# Shaping a minibinder against a carboxyltransferase domain

The surface covered by this binder combined a hydrophobic patch of strands and loops, a flank rich in charged residues, and a stretch of exposed backbone. It belonged to a carboxyltransferase domain-containing protein from Gammaproteobacteria.

Target sequence, possibly a single domain of the protein: MWYDESVGPELALVAKRAGLSVDELIQQHCNHDYCVFALGFAPGYGFMGLVDEALATPRLKTLRRKVAAGSVGIADRQTAIYPLLSPGGWNILGRTNVPLFEYAKRGEPLFRPGDKVRFRAISREEFEADGGDTTPMEERS

Starting 87-residue minibinder: GKEERKKKYQKILKKAIKNLVKEVNKVVKKLKKSKNPQLRKLAKQFEDEKDDHREWFKLLRDEPDEFEDVDIEDIEEMAGYRFEIAD

Co-folded model of the target and the binder:
Amino acid sequence: MWYDESVGPELALVAKRAGLSVDELIQQHCNHDYCVFALGFAPGYGFMGLVDEALATPRLKTLRRKVAAGSVGIADRQTAIYPLLSPGGWNILGRTNVPLFEYAKRGEPLFRPGDKVRFRAISREEFEADGGDTTPMEERS
Amino acid sequence: GKEERKKKYQKILKKAIKNLVKEVNKVVKKLKKSKNPQLRKLAKQFEDEKDDHREWFKLLRDEPDEFEDVDIEDIEEMAGYRFEIAD
């Protein structure tokens, strides 16, 4: 997962709200095991928790109309990866390059209910080397 | 053309809204009965996500030119998708 404000527009805001530096937020988010509680809304869309109470953040009051595929967010004590371009009111921290939607469509979903998941922070360079899309969030096409 | 594309979108989006409401209501009913308080709280999350997705499907239906970058075949996959929860 690449944590960056260009692709995670709420990264600094969530850190500030929690009384943490951005680096401390990243460490607390990625140094934690999450459980997949549910799959819903789209193939590959796993709802995970629990985010540490210090990081818990209410949904945005106004939803973002176009959340990029691979975006990772927090809403209350849940975290999730958006498998495709879709709407969302989650606070976005960064982006993954895992093809969740495509794997799920092939009958090979990466997330199943009850699975344990841990994020790993990677650099922009690593993200690009893996084929990640670095287009900033909320850019209109 | 454009009118045929609009009619195709409306048909798929109608199915997607119907499936969304059906699957969310089914899952929320189960979540609210869970002995796990975190699963009970997830019910609220699913209701909020339902409202967001329903509004978005209406925007796709009503303003298709604003959402040309949305692949309607992906929406068709969502229209047939069944939700799952952990025990």
């Amino acid at each position: 997962m690449w944590y960056d404000e260009s692709v995670g527009p709420e990264l600094a805001l969530v850190a500030k709200r929690a009384g943490l530096s951005v680096d401390e937020l990243i460490q607390q988010h990625c140094n934690h095991d999450y459980c997949v509680f549910a799959l819903g809304f789209a193939p590959g869309y796993g709802f995970m928790g629990l985010v540490d109470e210090a990081l818990a953040t209410p949904r945005l009051k106004t939803l973002r109309r176009k959340v990029a595929a691979g975006s990772v967010g927090i809403a209350d004590r849940q975290t999730a990866i958006y498998p495709l371009l879709s709407p969302g009111g989650w606070n976005i921290l960064g982006r993954t390059n895992v093809p969740l939607f495509e794997y799920a469509k092939r009958g090979e979903p990466l997330f199943r209910p009850g699975d344990k998941v841990r994020f790993r922070a990677i650099s922009r360079e690593e993200f690009e080397a893996d084929g990640g899309d670095t287009t900033p969030m909320e850019e209109r096409s | 053309g454009k009118e045929e594309r609009k009619k195709k979108y409306q048909k798929i989006l109608k199915k997607a809204i119907k499936n969304l409401v059906k699957e969310v209501n089914k899952v929320v009913k189960k979540l609210k009965k869970s002995k796990n308080p975190q699963l009970r709280k997830l019910a609220k999350q699913f209701e909020d996500e339902k409202d967001d997705h329903r509004e978005w499907f209406k925007l796709l239906r009503d303003e298709p030119d604003e959402f040309e970058d949305v692949d309607i075949e992906d929406i068709e996959e969502m229209a047939g998708y069944r939700f799952e929860i952990a025990d």

All structures and binding outcomes described here were predicted by a model, and none was measured.

At the start, the binder's second helix lay across target F41, F47 and R59, while its first helix also reached target F41. Its third helix met target A42, F101 and K105, and its tail hydrogen-bonded to the backbone of target F37 and L39. Each candidate carried substitutions in the binder and was compared with the parent, the best design up to that point.

## The second helix and the charged flank

The first candidate, D52E with W56K, was predicted to weaken binding. The longer glutamate kept the salt bridge to target R59 and reached the backbone of target G89. The lysine stayed against target S86 and P87 and hydrogen-bonded to both. These added contacts did not explain the decline, and the parent stayed.

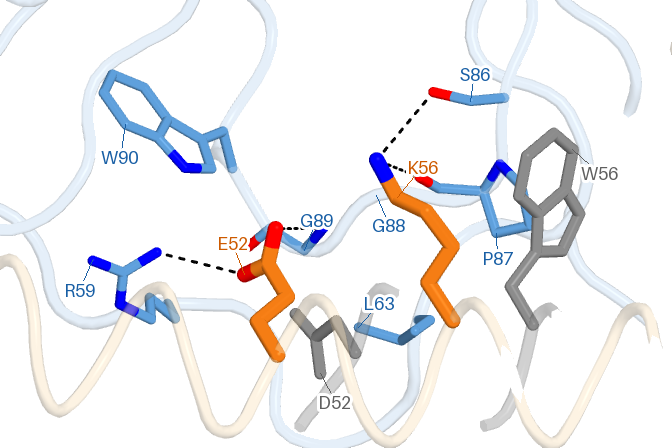
D52E and W56K beside target R59, S86, P87 and G89, with old side chains gray, new ones orange and target residues blue. These views use one predicted model apiece and draw its polar contacts as dashes; the text follows the consensus of the predictions, so the two can differ.

Combining E49H, W56L, L59E and E77Q was expected to hurt. Histidine 49 gave up a salt bridge to target R59 and a hydrogen bond to target W90, bonding to target Y45 instead. Leucine 56 lost target S86, glutamate 59 paired with target R65, and glutamine 77 added target F101. The losses may have outweighed the gains, but no substitution was tested alone.

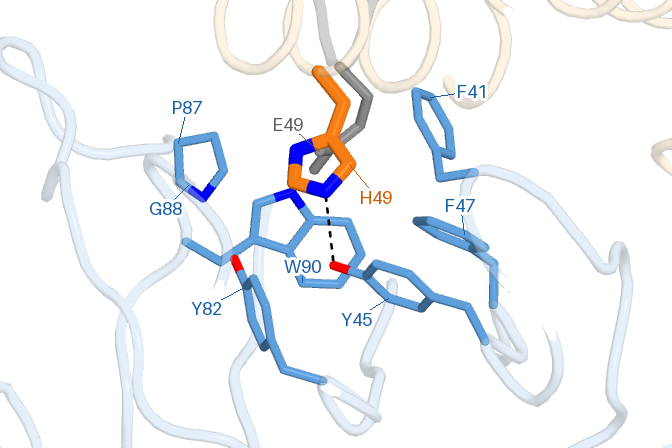
E49H among target F41, Y45, F47, Y82 and W90.

## The hydrophobic patch and its borders

Q38E with D74N was predicted to be harmless, though no improvement, and was not kept. Binder position 38 still rested on target L50, while position 74 kept target F101 and added target L84. Exchanging amides and acids preserves size, which may have mattered more here than charge.

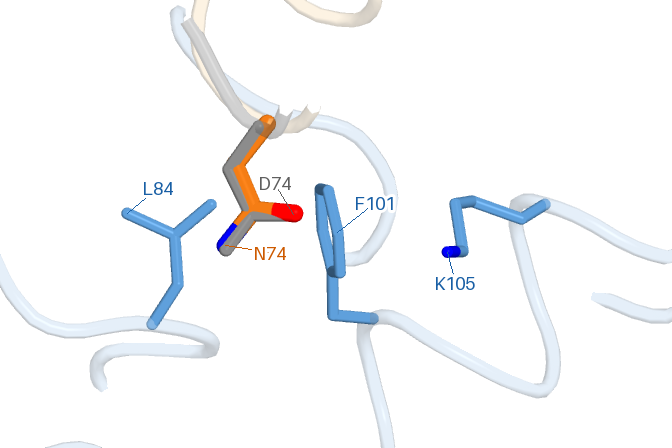
D74N near target L84, F101 and K105.

A candidate carrying Q38E, F46I, F67I and E84T was less likely to bind, by the model. Binder F46 had spanned target A38, F41 and F47, of which isoleucine reached only F41. Isoleucine 67 hardly met target K66, and binder E66 lost its backbone hydrogen bond to that lysine. Threonine 84 preserved the backbone pairing with target L39, so the missing aromatic rings seemed the likelier cause.

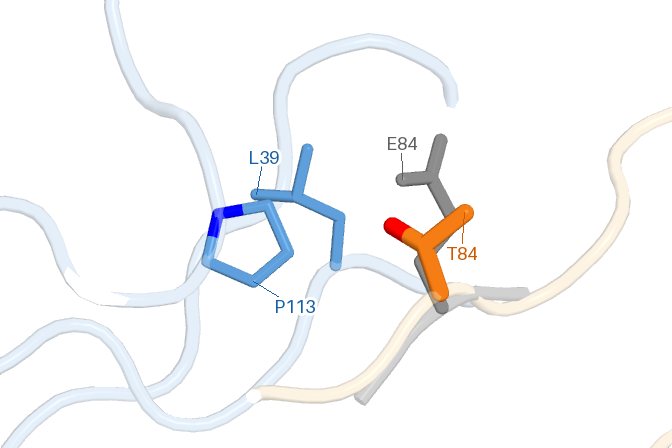
E84T beside target L39 and P113.

M78Y and Y81W together were predicted to be harmful. Tyrosine 78 extended from target A42 to the neighboring F41 and P43. Tryptophan 81, in the tail, added target L39, A104 and P109, plus a hydrogen bond to the backbone of target A42. The bulkier rings covered more surface, leaving no evident reason for the result.

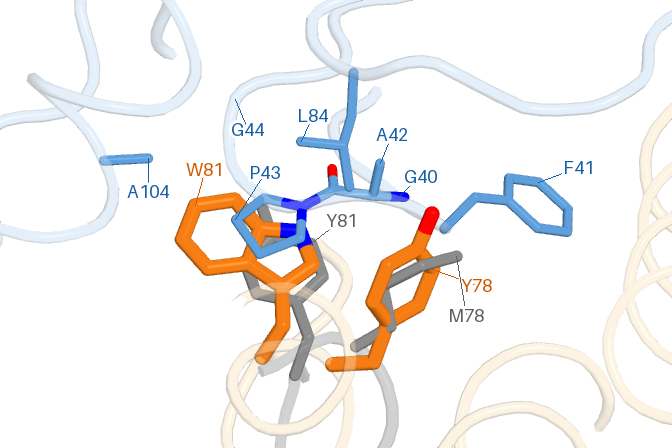
M78Y and Y81W against target G40, F41, A42 and P43.

## The polar center and the target's exposed backbone

The set L31M, E49N, D52E and W56A was predicted to strengthen binding and became the parent. Methionine 31, in the first helix, reached target F37, where leucine had made no lasting contact. Asparagine 49 traded a salt bridge and aromatic contacts for hydrogen bonds to target R59 and Q78. Glutamate 52 held target R59 and hydrogen-bonded to target G89 and W90, while alanine 56 still touched target P87.

One reading was that a neutral amide suited position 49 once glutamate 52 served both target R59 and W90. D52E had also appeared in an unfavorable candidate, however, so the credit belonged to the combination.

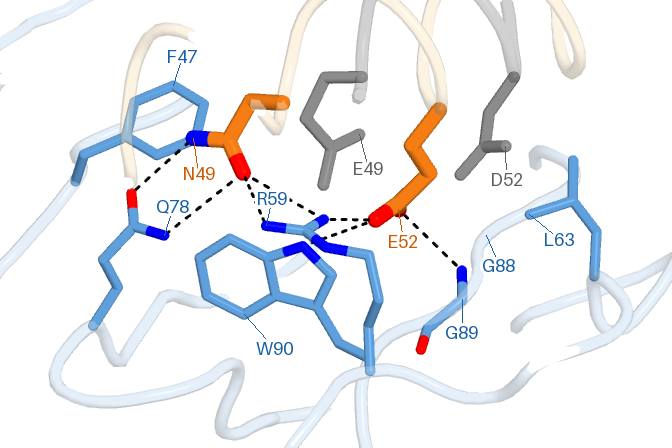
D52E and E49N near target R59, Q78, G89 and W90.

H53F with A86I left the design about as likely to bind, by the model, and was set aside. Phenylalanine 53 kept target F41 but lost target F47. Isoleucine 86 added target G114 and retained the backbone hydrogen bond to target F37, an interaction that many side chains can accommodate.

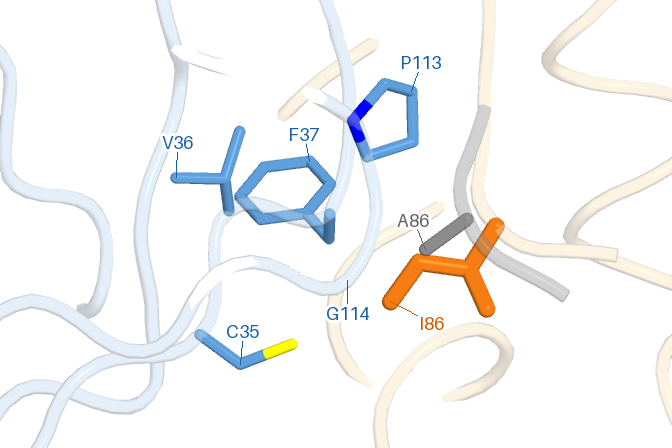
A86I beside target F37, P113 and G114.

The pair Q45D and E84Q was expected to help, and both were carried forward. Aspartate 45, in the second helix, kept the hydrogen bonds to target R77 and Q78, although it placed a negative charge near target D76. Glutamine 84 remained paired with target L39 and added target P113. Binder L20 and V24 also regained contact with target F41, which the parent had lost. Better seating of the first helix may have offset the charge repulsion, though neither substitution was isolated.

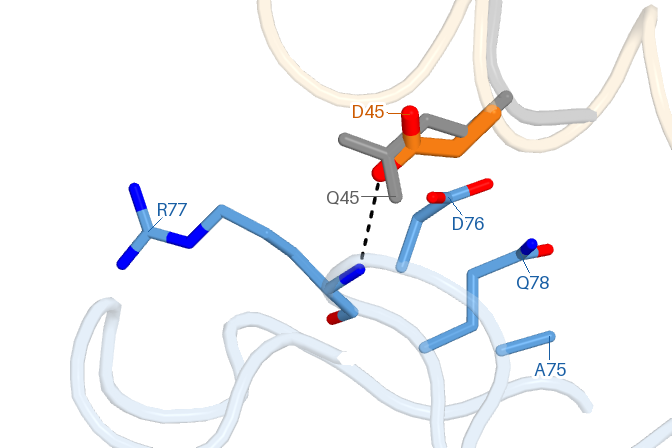
Q45D next to target D76, R77 and Q78.

## Along the second helix and into the loop

E52Y, H53Y, E63D and F67W were predicted to weaken binding greatly. Tyrosine 52 hydrogen-bonded to target Y82, G89 and W90 but could not form the salt bridge with target R59. Tyrosine 53 hydrogen-bonded to that arginine, aspartate 63 stayed paired with target R65, and tryptophan 67 shifted toward target L85 and S86. Losing the charge pair was a plausible cause, as was the withdrawal of binder L20 and V24 from target F41.

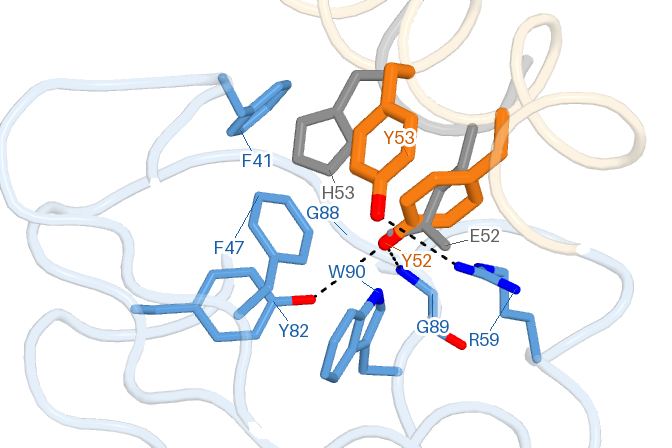
E52Y and H53Y among target F41, F47, R59, Y82 and W90.

With K41R, L42H, F46D and L59K, the design was less likely to bind, by the model. Binder F46 had nestled among target F37, A38, F41 and F47, whereas aspartate held none of them, as might be expected of a charge facing nonpolar groups. Histidine 42 lost target L50 and R77, arginine 41 approached the like charge of target R77, and lysine 59 added target L63. Disrupted hydrophobic packing was the simplest interpretation.

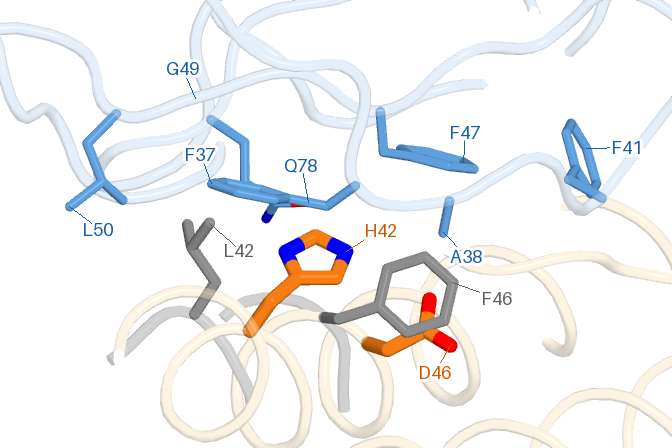
L42H and F46D by target F37, F41, F47 and L50.

## The tail and the helices around target F41

D45Q with F83P was expected to hurt badly. The restored glutamine 45 still contacted target D76, R77 and Q78. In the tail, binder F83 had lain against target G40 and F41, but proline only grazed target L39 and G40. Proline both removes the aromatic ring and constrains the backbone, and either effect could have contributed alongside the reversal at position 45.

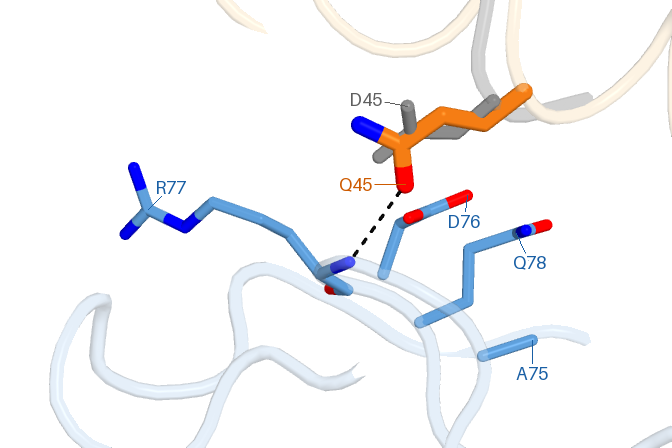
D45Q beside target D76, R77 and Q78.

The model predicted that F46I with F83M would be harmful. Isoleucine 46 retained target F37 and F47 but lost target A38 and F41, while methionine 83 preserved the contacts with target G40 and F41. As in the earlier F46I candidate, a branched side chain appeared unable to cover as much of the patch as a flat ring.

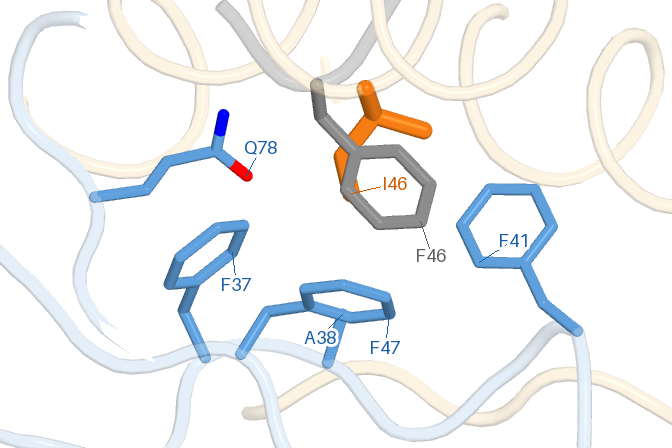
F46I facing target F37, A38, F41 and F47.

Pairing D74L with F83Q made the design far less likely to bind, by the model. Leucine 74 lost target F101 and a salt bridge to target K105, settling against target L84. Polar glutamine 83 made no persistent contact. Either loss could have mattered, although both candidates in which position 83 left target F41 fared especially poorly.

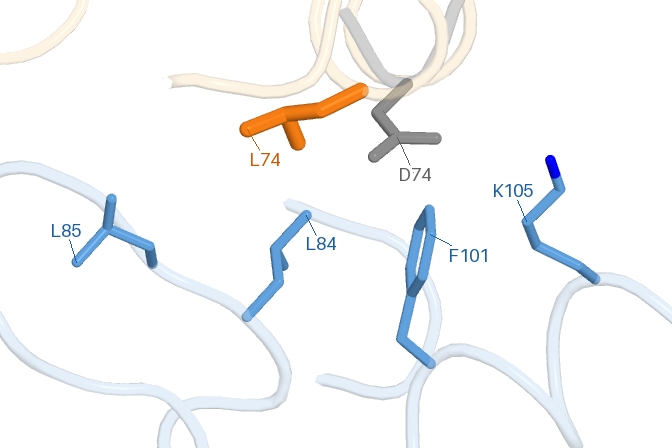
D74L near target L84, F101 and K105.

## The rim of the interface

Together, D48Q, E77R, Y81Q and Q84A were expected neither to help nor to hurt, and the parent stayed. Glutamine 48 removed a like-charge approach to target D76, while arginine 77 introduced one to target K105, so their effects may have cancelled. Glutamine 81 still lay along target G40, A42 and P43, and alanine 84 kept the backbone bond to target L39.

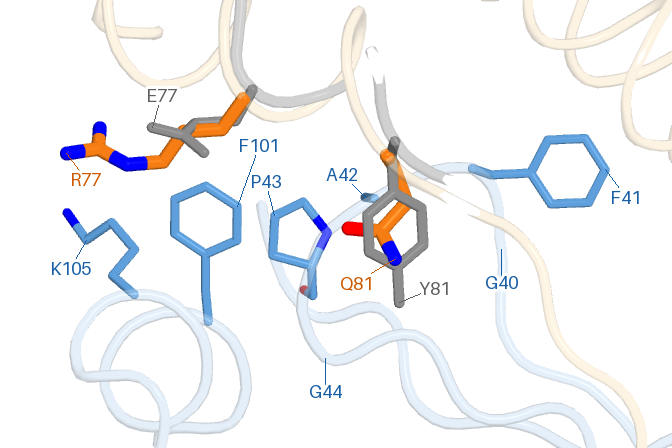
Y81Q and E77R near target G40, A42, P43 and K105.

L59Y with E63N was predicted to be helpful and gave the next parent. Near the end of the second helix, leucine 59 had touched only target P87, whereas tyrosine also reached target R65. Asparagine 63 gave up the salt bridge to that arginine and made no stable contact. An aromatic ring can lie against both proline and arginine, which may have repaid the lost charge pair.

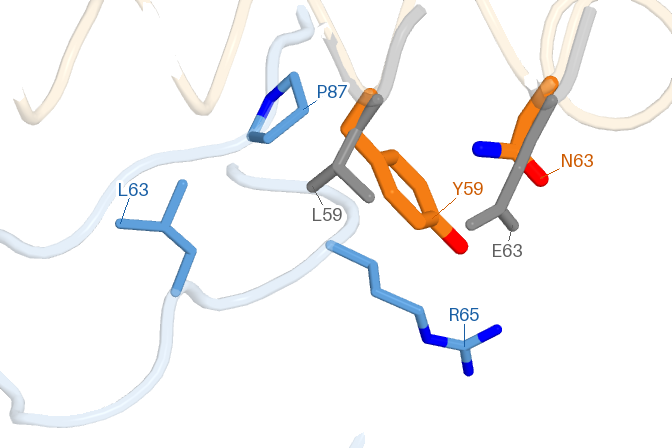
L59Y and E63N beside target L63, R65 and P87.

## The helices over target F41 and the D76 loop

L20P with K41Y was predicted to weaken binding sharply. Proline 20 lost contact with target F41, as did nearby binder V24. Tyrosine 41 kept target L50, added target R77 and hydrogen-bonded to target D76. Proline lacks the backbone hydrogen that a helix normally uses, so distortion of the first helix was a reasonable suspicion.

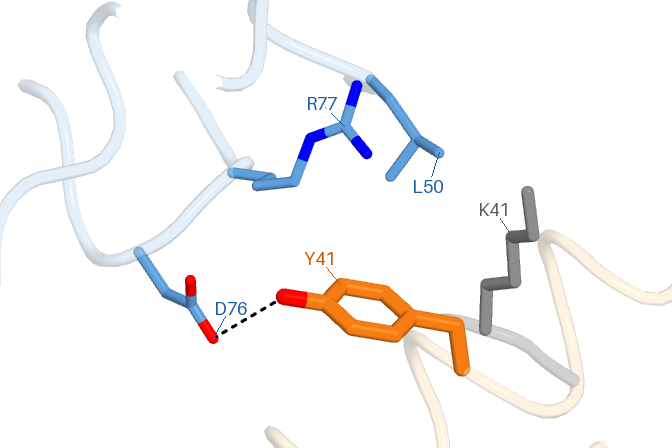
K41Y near target L50, D76 and R77.

The combination of Q38E, D45Q, H53Y and Y81G was expected to hurt. Glutamate 38 stayed on target L50, glutamine 45 kept the existing hydrogen bonds, and tyrosine 53 added packing against target Y45 and F47. Glycine 81, lacking a side chain, let go of target G40, A42 and P43. That was the clearest structural loss, though the other substitutions could have contributed.

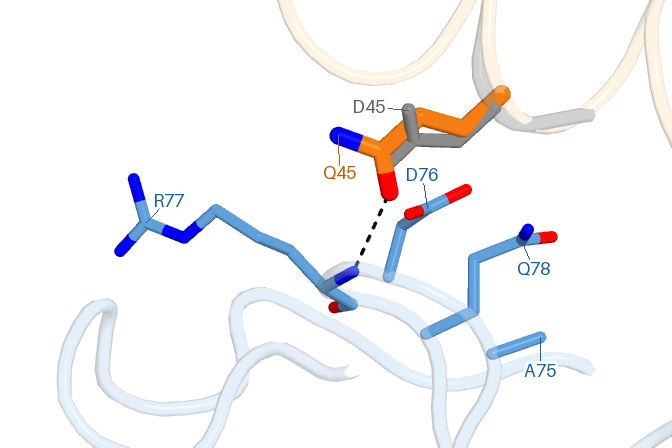
D45Q alongside target A75, D76, R77 and Q78.

## The whole interface

The best design carried L31M, Q45D, E49N, D52E, W56A, L59Y, E63N and E84Q. By the model, it was far more likely to bind than the starting design, and its interface was predicted with confidence.

Final sequence: GKEERKKKYQKILKKAIKNLVKEVNKVVKKMKKSKNPQLRKLAKDFEDNKDEHREAFKYLRDNPDEFEDVDIEDIEEMAGYRFQIAD

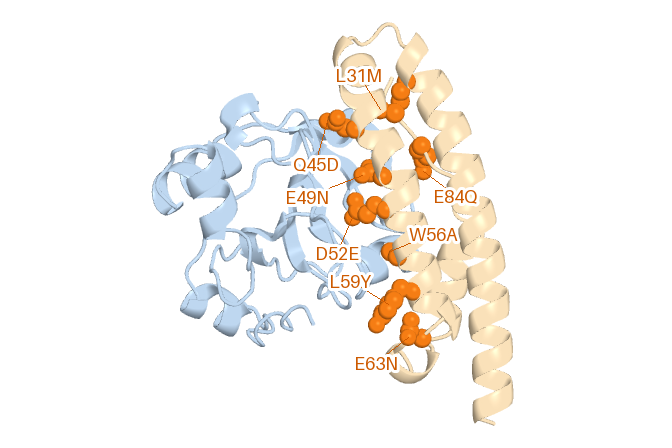
The final complex, with the target pale blue, the binder pale orange and the side chains that differ from the start as orange spheres.

The predictions favored a nonpolar cover over target F37, F41 and F47, built from phenylalanines at binder positions 46 and 83 with support from L20, V24, M31 and L42. Beside it, they favored binder D45, N49 and E52, which supplied hydrogen bonds around target Q78 and W90 and a salt bridge to target R59. A small residue at binder position 56 and a tyrosine at 59 suited the surface around target P87. These preferences were inferred from substitutions made in groups.

In the binder's tail, positions 84 and 86 bonded through the backbone and tolerated different side chains, while position 81 appeared to need a side chain, with tyrosine or glutamine serving. The predictions argued against replacing binder F46 or F83, putting proline in the first helix, removing the acid at position 52, or adding bulk merely to touch more of the target.